Fitting a minibinder to a bacterial PUA-like domain

A surface that mixes exposed hydrocarbon with open loops poses a chemical problem: a binder must cover the greasy parts without leaving polar groups stranded away from water. The target here was such a surface, on a bacterial protein containing an rRNA small subunit methyltransferase F RNA-binding PUA-like domain. All structures and outcomes here are computational, so every effect on binding was predicted rather than measured in an experiment.

The target sequence: MPVSPELRQQIIDFYAQQFGIPESFLDGLLIETNKEEVWGATGSLLPGIYSARAVGLRICRNFHGGFKPTSVFLAALGPLVSRSRIDVELDDLRSLLMGQRIAYSGSEAGYVALVYQGDILGCGRCHDGKLHALIPTGRRRELLEILAPHL

The 66-residue starting binder: MSRERFFEILEEAYEILKEKPLTIKEVKKFFEKNGIEKEEQNEAFIAFLIYVYIVSGLPPKLLKDN

A model of the two together, with the target as the first chain:
């Protein structure tokens, strides 16, 4: 079901504040929730283009302590992400995709975008001087296959 | 415009992107040339990003605007 106007704005603000995604790009999304799962789809501002949602992705999970971004949404909208980016080298990327935590001494905290050679591959989390990936296991396997020529 | 026409526009933009990197402004200019009004270009761009991700399995590669 569609989110309330208040929840909609909180989601848009979260992505603008945490990841620098301009609010104007999200104004046209249909944002719906099913329990804690939040979905976004195009089509609200283009009524003549689709009779149904053309494409949709999970945007985040909504829980009482805030929002947990999905890796798929960050990756797909990667060209719009300007904040909370962590560039990782190949060896560290391999460790992260294998489910390991790596040392992190930078200034970013909380949820971050994992960047490899300019591409956002998904979400990560910084805490207590460590970085780990929040990319689902199946997607991590796909990414390792896509990157195999470079590994 | 029709759904088929819209997806033709997305596919054409993706074919251009395969040949050379584009900025967000250049993609929006392509949308405008193909009849997507300025007020809908941000939503069309999001649809394009999702489309590219679904069909390629990789994040879209675009140049940053200045």
């Amino acid at each position: 079901m569609p989110v309330s106007p208040e929840l909609r704005q909180q989601i848009i603000d979260f992505y603008a504040q945490q990841f620098g995604i301009p609010e104007s790009f999200l104004d046209g999304l249909l944002i719906e929730t099913n329990k804690e799962e939040v979905w976004g789809a195009t089509g609200s501002l283009l009524p003549g283009i689709y009779s149904a949602r053309a494409v949709g992705l999970r945007i985040c999970r909504n829980f009482h302590g805030g929002f947990k971004p999905t890796s798929v949404f960050l990756a797909a909208l990667g060209p719009l992400v300007s904040r909370s980016r962590i560039d990782v080298e190949l060896d560290d990327l391999r460790s992260l995709l294998m489910g390991q935590r790596i040392a992190y001494s930078g200034s970013e905290a909380g949820y971050v975008a994992l960047v490899y050679q300019g591409d956002i591959l998904g979400c990560g989390r910084c805490h207590d001087g460590k970085l780990h990936a929040l990319i689902p296991t199946g997607r991590r396997r796909e990414l390792l296959e896509i990157l195999a020529p470079h590994l | 415009m029709s759904r088929e026409r819209f997806f033709e526009i997305l596919e054409e933009a993706y074919e251009i992107l395969k040949e050379k990197p584009l900025t967000i402004k250049e993609v929006k200019k392509f949308f405008e040339k193909n009849g997507i009004e300025k007020e809908e270009q941000n939503e069309a761009f999001i649809a394009f990003l999702i489309y590219v991700y679904i069909v390629s399995g990789l994040p879209p590669k675009l140049l940053k605007d200045n």

The binder's third helix lay across the site, flanked by its first two helices and a trailing loop. Each new design was made from the best so far, the incumbent, and compared with it.

The first design combined K28R, A44S and Y53D and was strongly disfavored by the calculation. Binder Y53 had rested on target V72, A75 and A76 and hydrogen-bonded to R139, K28 had touched target F25, and A44 had no stable partner. The mutant could not be placed reliably. A short, charged aspartate probably suited the nonpolar patch poorly, though the mutations were not tested separately.

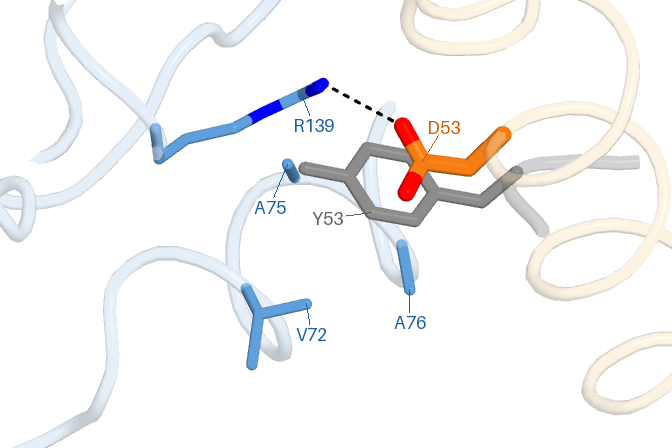
Y53D beside target V72, A75, A76 and R139, with the old side chain gray, the new one orange and the target's residues blue. Only one of the repeated predictions is pictured each time, with dashes for its possible hydrogen bonds; the text counts only contacts that most of the models share.

With I24M, in the second helix, the modelled interface improved. Isoleucine had only grazed target F25 and L80, whereas methionine settled against F25, perhaps because its unbranched chain reached farther. This became the incumbent.

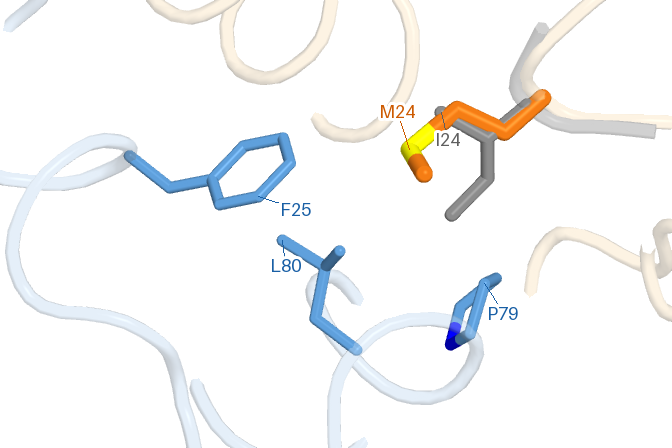
I24M near target F25, P79 and L80.

P60F, in the trailing loop, was predicted to bind much worse. Proline had sat against target A76, and phenylalanine left no credible docked arrangement. The loop may have needed proline's compact shape or its restraint on the backbone.

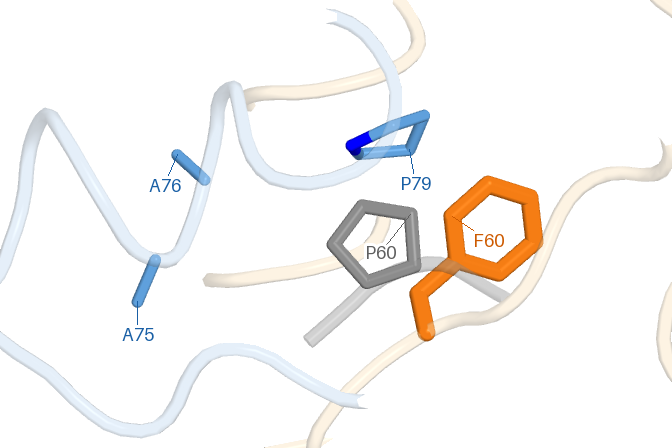
P60F near target A75, A76 and P79.

The calculation favored F45L, I46V and I50M, made together in the third helix. Binder positions 45 and 46 both kept target F25 while giving up L80 and L77, respectively. Position 50 kept target L57 but left V55, and binder M24 now reached L80. The nonpolar side chains may have fitted together more comfortably, but none could take individual credit. All three were carried forward.

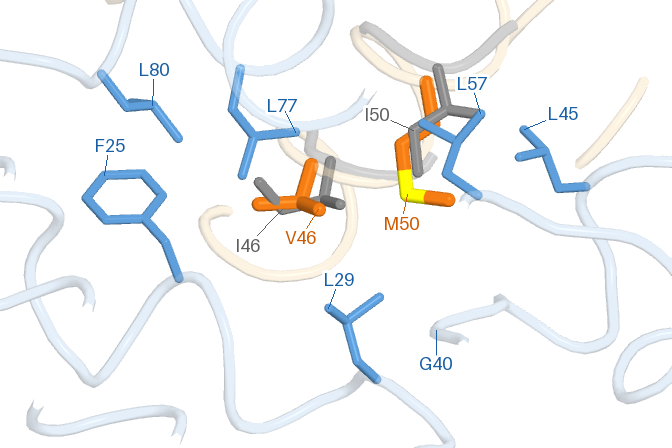
I50M and I46V among target F25, L29, G40, L45, L57, L77 and L80.

E40Y, also in the third helix, was predicted to bind better. The incumbent's glutamate had no persistent partner, while tyrosine lay against target L45 and L46. An aromatic face plausibly covered these loop leucines better than a carboxylate could. Binder F6 also gained target A54, and M50 gained F73. This design took over as incumbent.

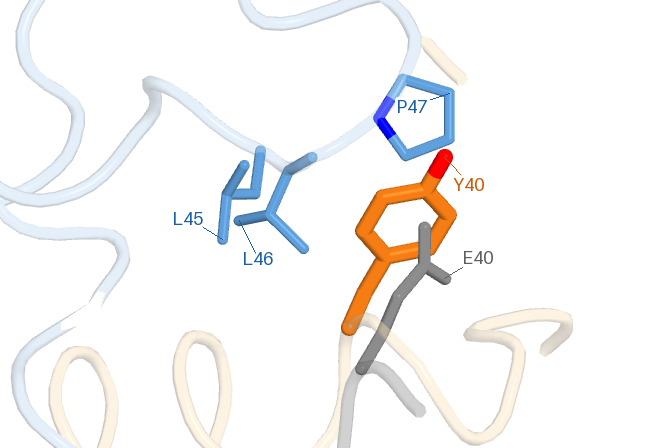
E40Y beside target L45, L46 and P47.

When F7M, M24I and P59I were combined, the modelled interface deteriorated sharply. Binder F7 had covered target A54 and V55, but methionine only brushed A54. Restoring isoleucine at 24 gave up F25, undoing an earlier gain. Binder I59 added target I120 and L121 to proline's contact with D119, which apparently did not compensate.

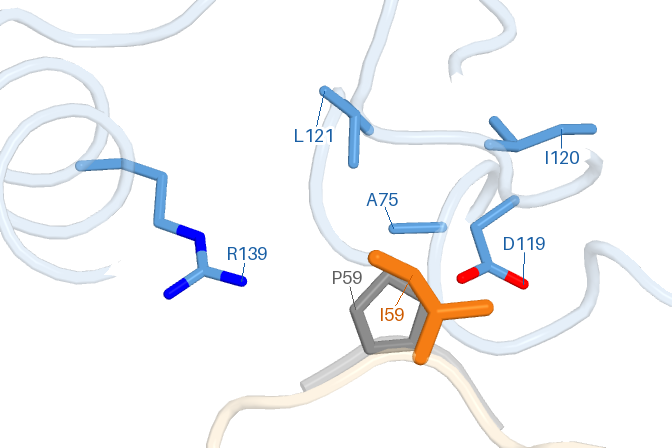
P59I near target A75, D119, I120, L121 and R139.

Y53Q was disfavored by the calculation. Glutamine still met target V72 and A76 but lost A75, and binder M50 slipped off target F73. A narrow polar side chain probably covered this helical patch less well than a ring.

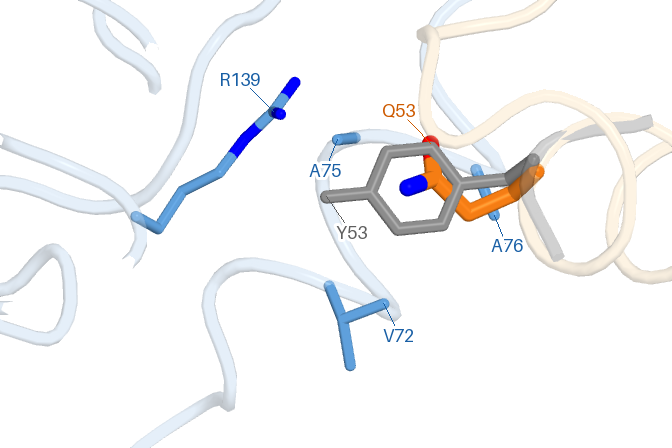
Y53Q beside target V72, A75, A76 and R139.

The design with F7Y, E43Q and P59S was predicted to bind worse. Binder Y7 and S59 made new hydrogen bonds to the target backbone at A54 and A75, respectively, although position 59 left D119. Binder E43 had hydrogen-bonded to the backbone of target G43 and S44 and touched G28, T42 and L45; glutamine retained only G28. A carboxylate accepts hydrogen bonds well from backbone NH groups, making its removal a plausible but unisolated cause.

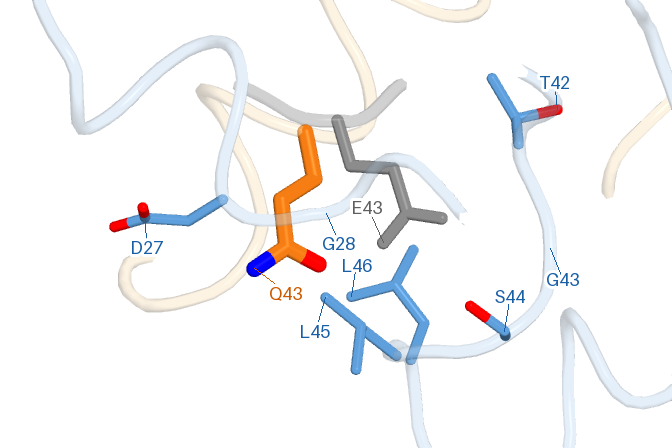
E43Q near target D27, G28, T42, G43, S44, L45 and L46.

K61R left the modelled interface essentially unchanged. Like lysine, arginine formed a salt bridge with target D119 and a hydrogen bond to the Q117 backbone, and it also touched G118. Either positive side chain seemed adequate in this loop, and the incumbent kept lysine.

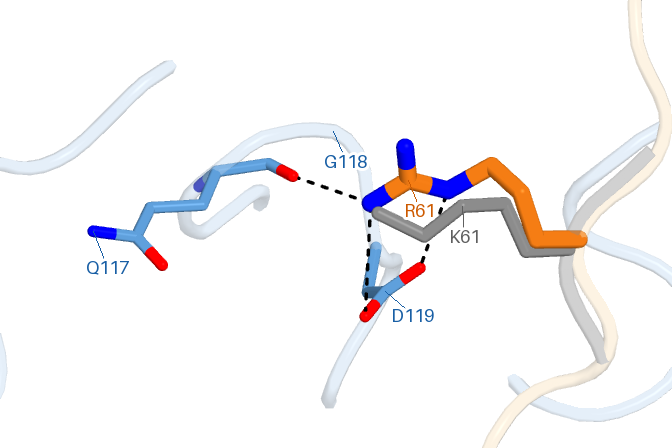
K61R beside target Q117, G118 and D119.

The calculation strongly disfavored A47P. Alanine had nestled against target T42, whereas proline met G28 and L29. Binder F6 and F7 lost target A54, M24 lost F25, and E43 came near the like charge of target D27. Proline lacks the backbone NH that a helix needs, so it may have distorted the third helix and shifted the binder.

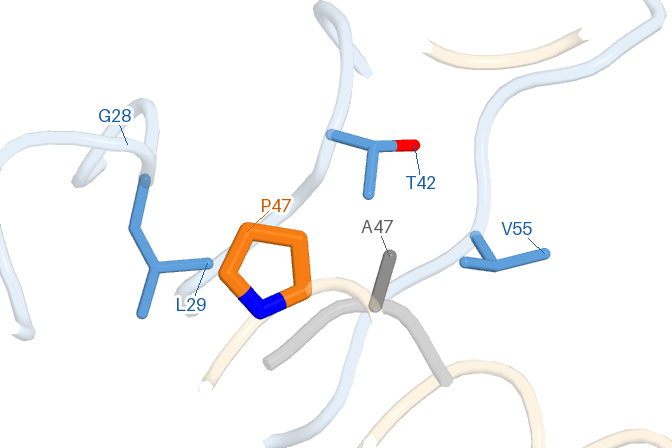
A47P near target G28, L29, T42 and V55.

L49Q was predicted to bind far worse. Binder L49 had pressed against target P79 and L80, and with glutamine no dependable complex emerged. Those nonpolar neighbors probably offered an amide nothing to replace its hydrogen bonds with water.

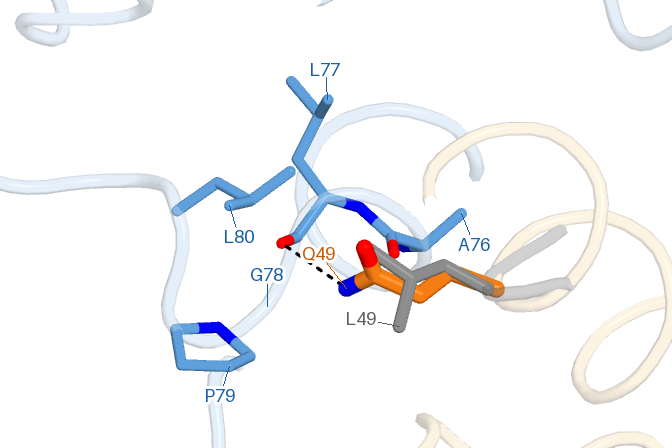
L49Q near target A76, L77, G78, P79 and L80.

Y40R, K61R and L62E together made the modelled interface deteriorate greatly. Binder R40 kept target L45 but lost L46, E62 gave up leucine's contact with target P79, and R61 now scarcely reached D119. A new salt bridge between binder E11 and target R53 did not rescue the design. Since K61R alone had been neutral, the charges introduced opposite nonpolar residues were the likelier culprits.

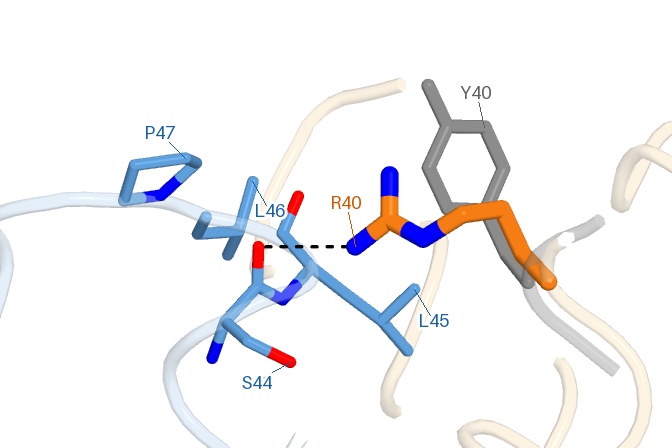
Y40R beside target S44, L45, L46 and P47.

R3I, in the first helix, was predicted to bind about as well as the incumbent. Arginine had touched target A52, and isoleucine touched A54 instead, suggesting that this position had little need of its charge. The mutation was not kept.

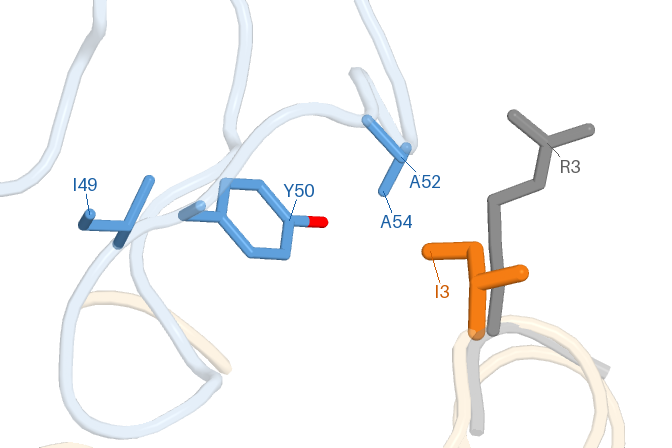
R3I near target I49, Y50, A52 and A54.

The trio R3L, A47H and Y53A was heavily disfavored by the calculation. Binder position 3 moved from target A52 to L46, and H47 added a hydrogen bond to target T42. Alanine at 53, however, held only target A76, leaving V72 and A75, while binder F6 and F7 lost A54. Removing the ring probably hurt, as with Y53Q, and the bulkier histidine may also have crowded the interface.

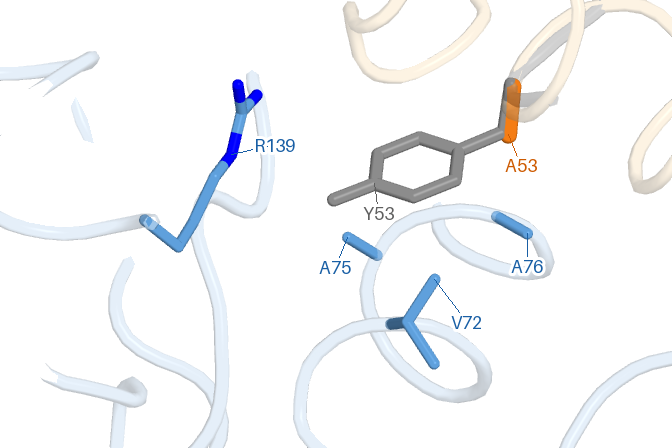
Y53A beside target V72, A75, A76 and R139.

With N42Q, the modelled interface deteriorated. Both amides hydrogen-bonded to target S24 and lay against S24 and F25, so the contacts did not explain the difference.

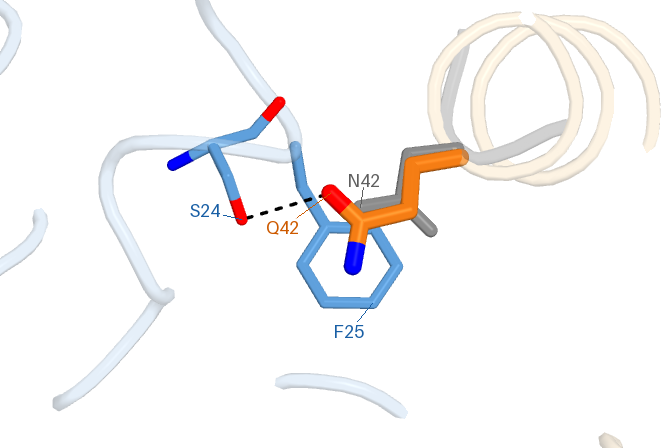
N42Q beside target S24 and F25.

P60L was predicted to bind much worse. Leucine lost proline's seat on target A76 and only skimmed P79, while binder F6 lost target A54 and M50 lost F73. As with phenylalanine, a larger nonpolar side chain did not substitute for proline, pointing again to fit or loop shape.

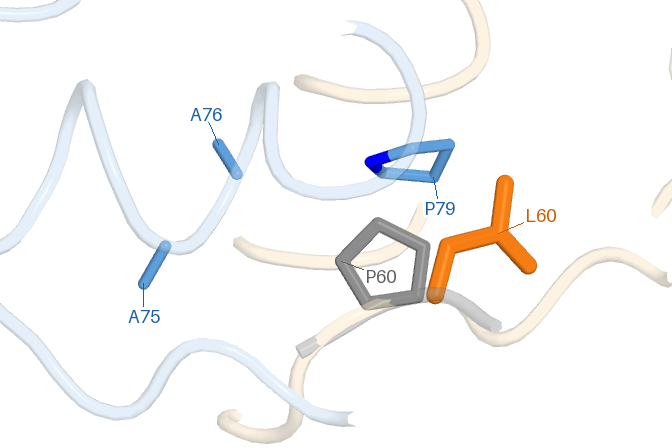
P60L near target A75, A76 and P79.

The calculation strongly disfavored the combination of L10I, N42I and V46L. Binder L10 had only grazed target V55, while N42 and V46 both met F25, with N42 also hydrogen-bonding to S24. The mutant had no trustworthy placement. Losing that bond or crowding F25 could have contributed, but the effects could not be separated.

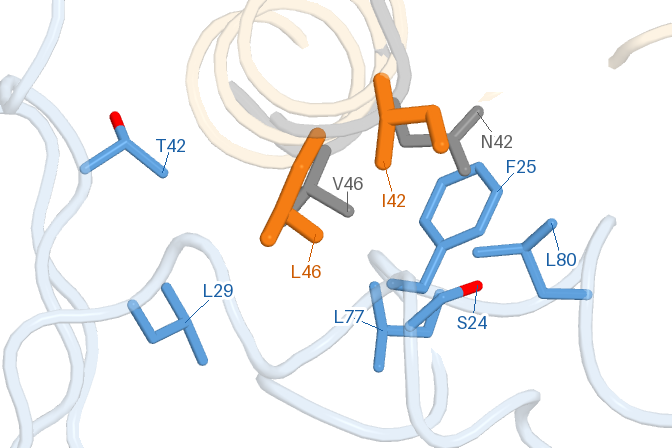
V46L and N42I near target S24, F25, L29, T42, L77 and L80.

The best design overall carried I24M, E40Y, F45L, I46V and I50M. It was predicted to bind far better than the starting binder, and its interface was modelled with confidence.

Its sequence: MSRERFFEILEEAYEILKEKPLTMKEVKKFFEKNGIEKEYQNEALVAFLMYVYIVSGLPPKLLKDN

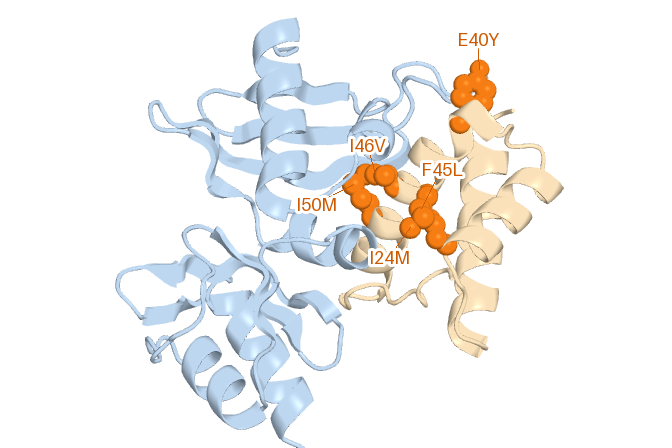
The whole final complex, with the target pale blue, the binder pale orange and the side chains that differ from the start as orange spheres.

For this target, the predictions favored well-fitted nonpolar coverage centered on the binder's third helix. That meant leucine at binder position 49 against target P79 and L80, tyrosine at 53 over V72, A75 and A76, and tyrosine at 40 over L45 and L46. Methionine at binder position 24 suited target F25. Binder L45, V46 and M50 were favored as a set, the first two meeting target F25 and the methionine reaching V55, L57 and F73. Binder F6 and F7 extended the cover over target A54.

Among polar side chains, the best model retained binder N42 at target S24, binder E43 against the backbone of target G43 and S44, and a positive charge at binder position 61 beside target D119. Positions 3 and 61 each tolerated a replacement. The predictions argued against polar substitutes at 49 or 53, lengthening the amide at 42, putting proline in place of the helical alanine at 47, and exchanging the loop proline at 60 for something bulkier.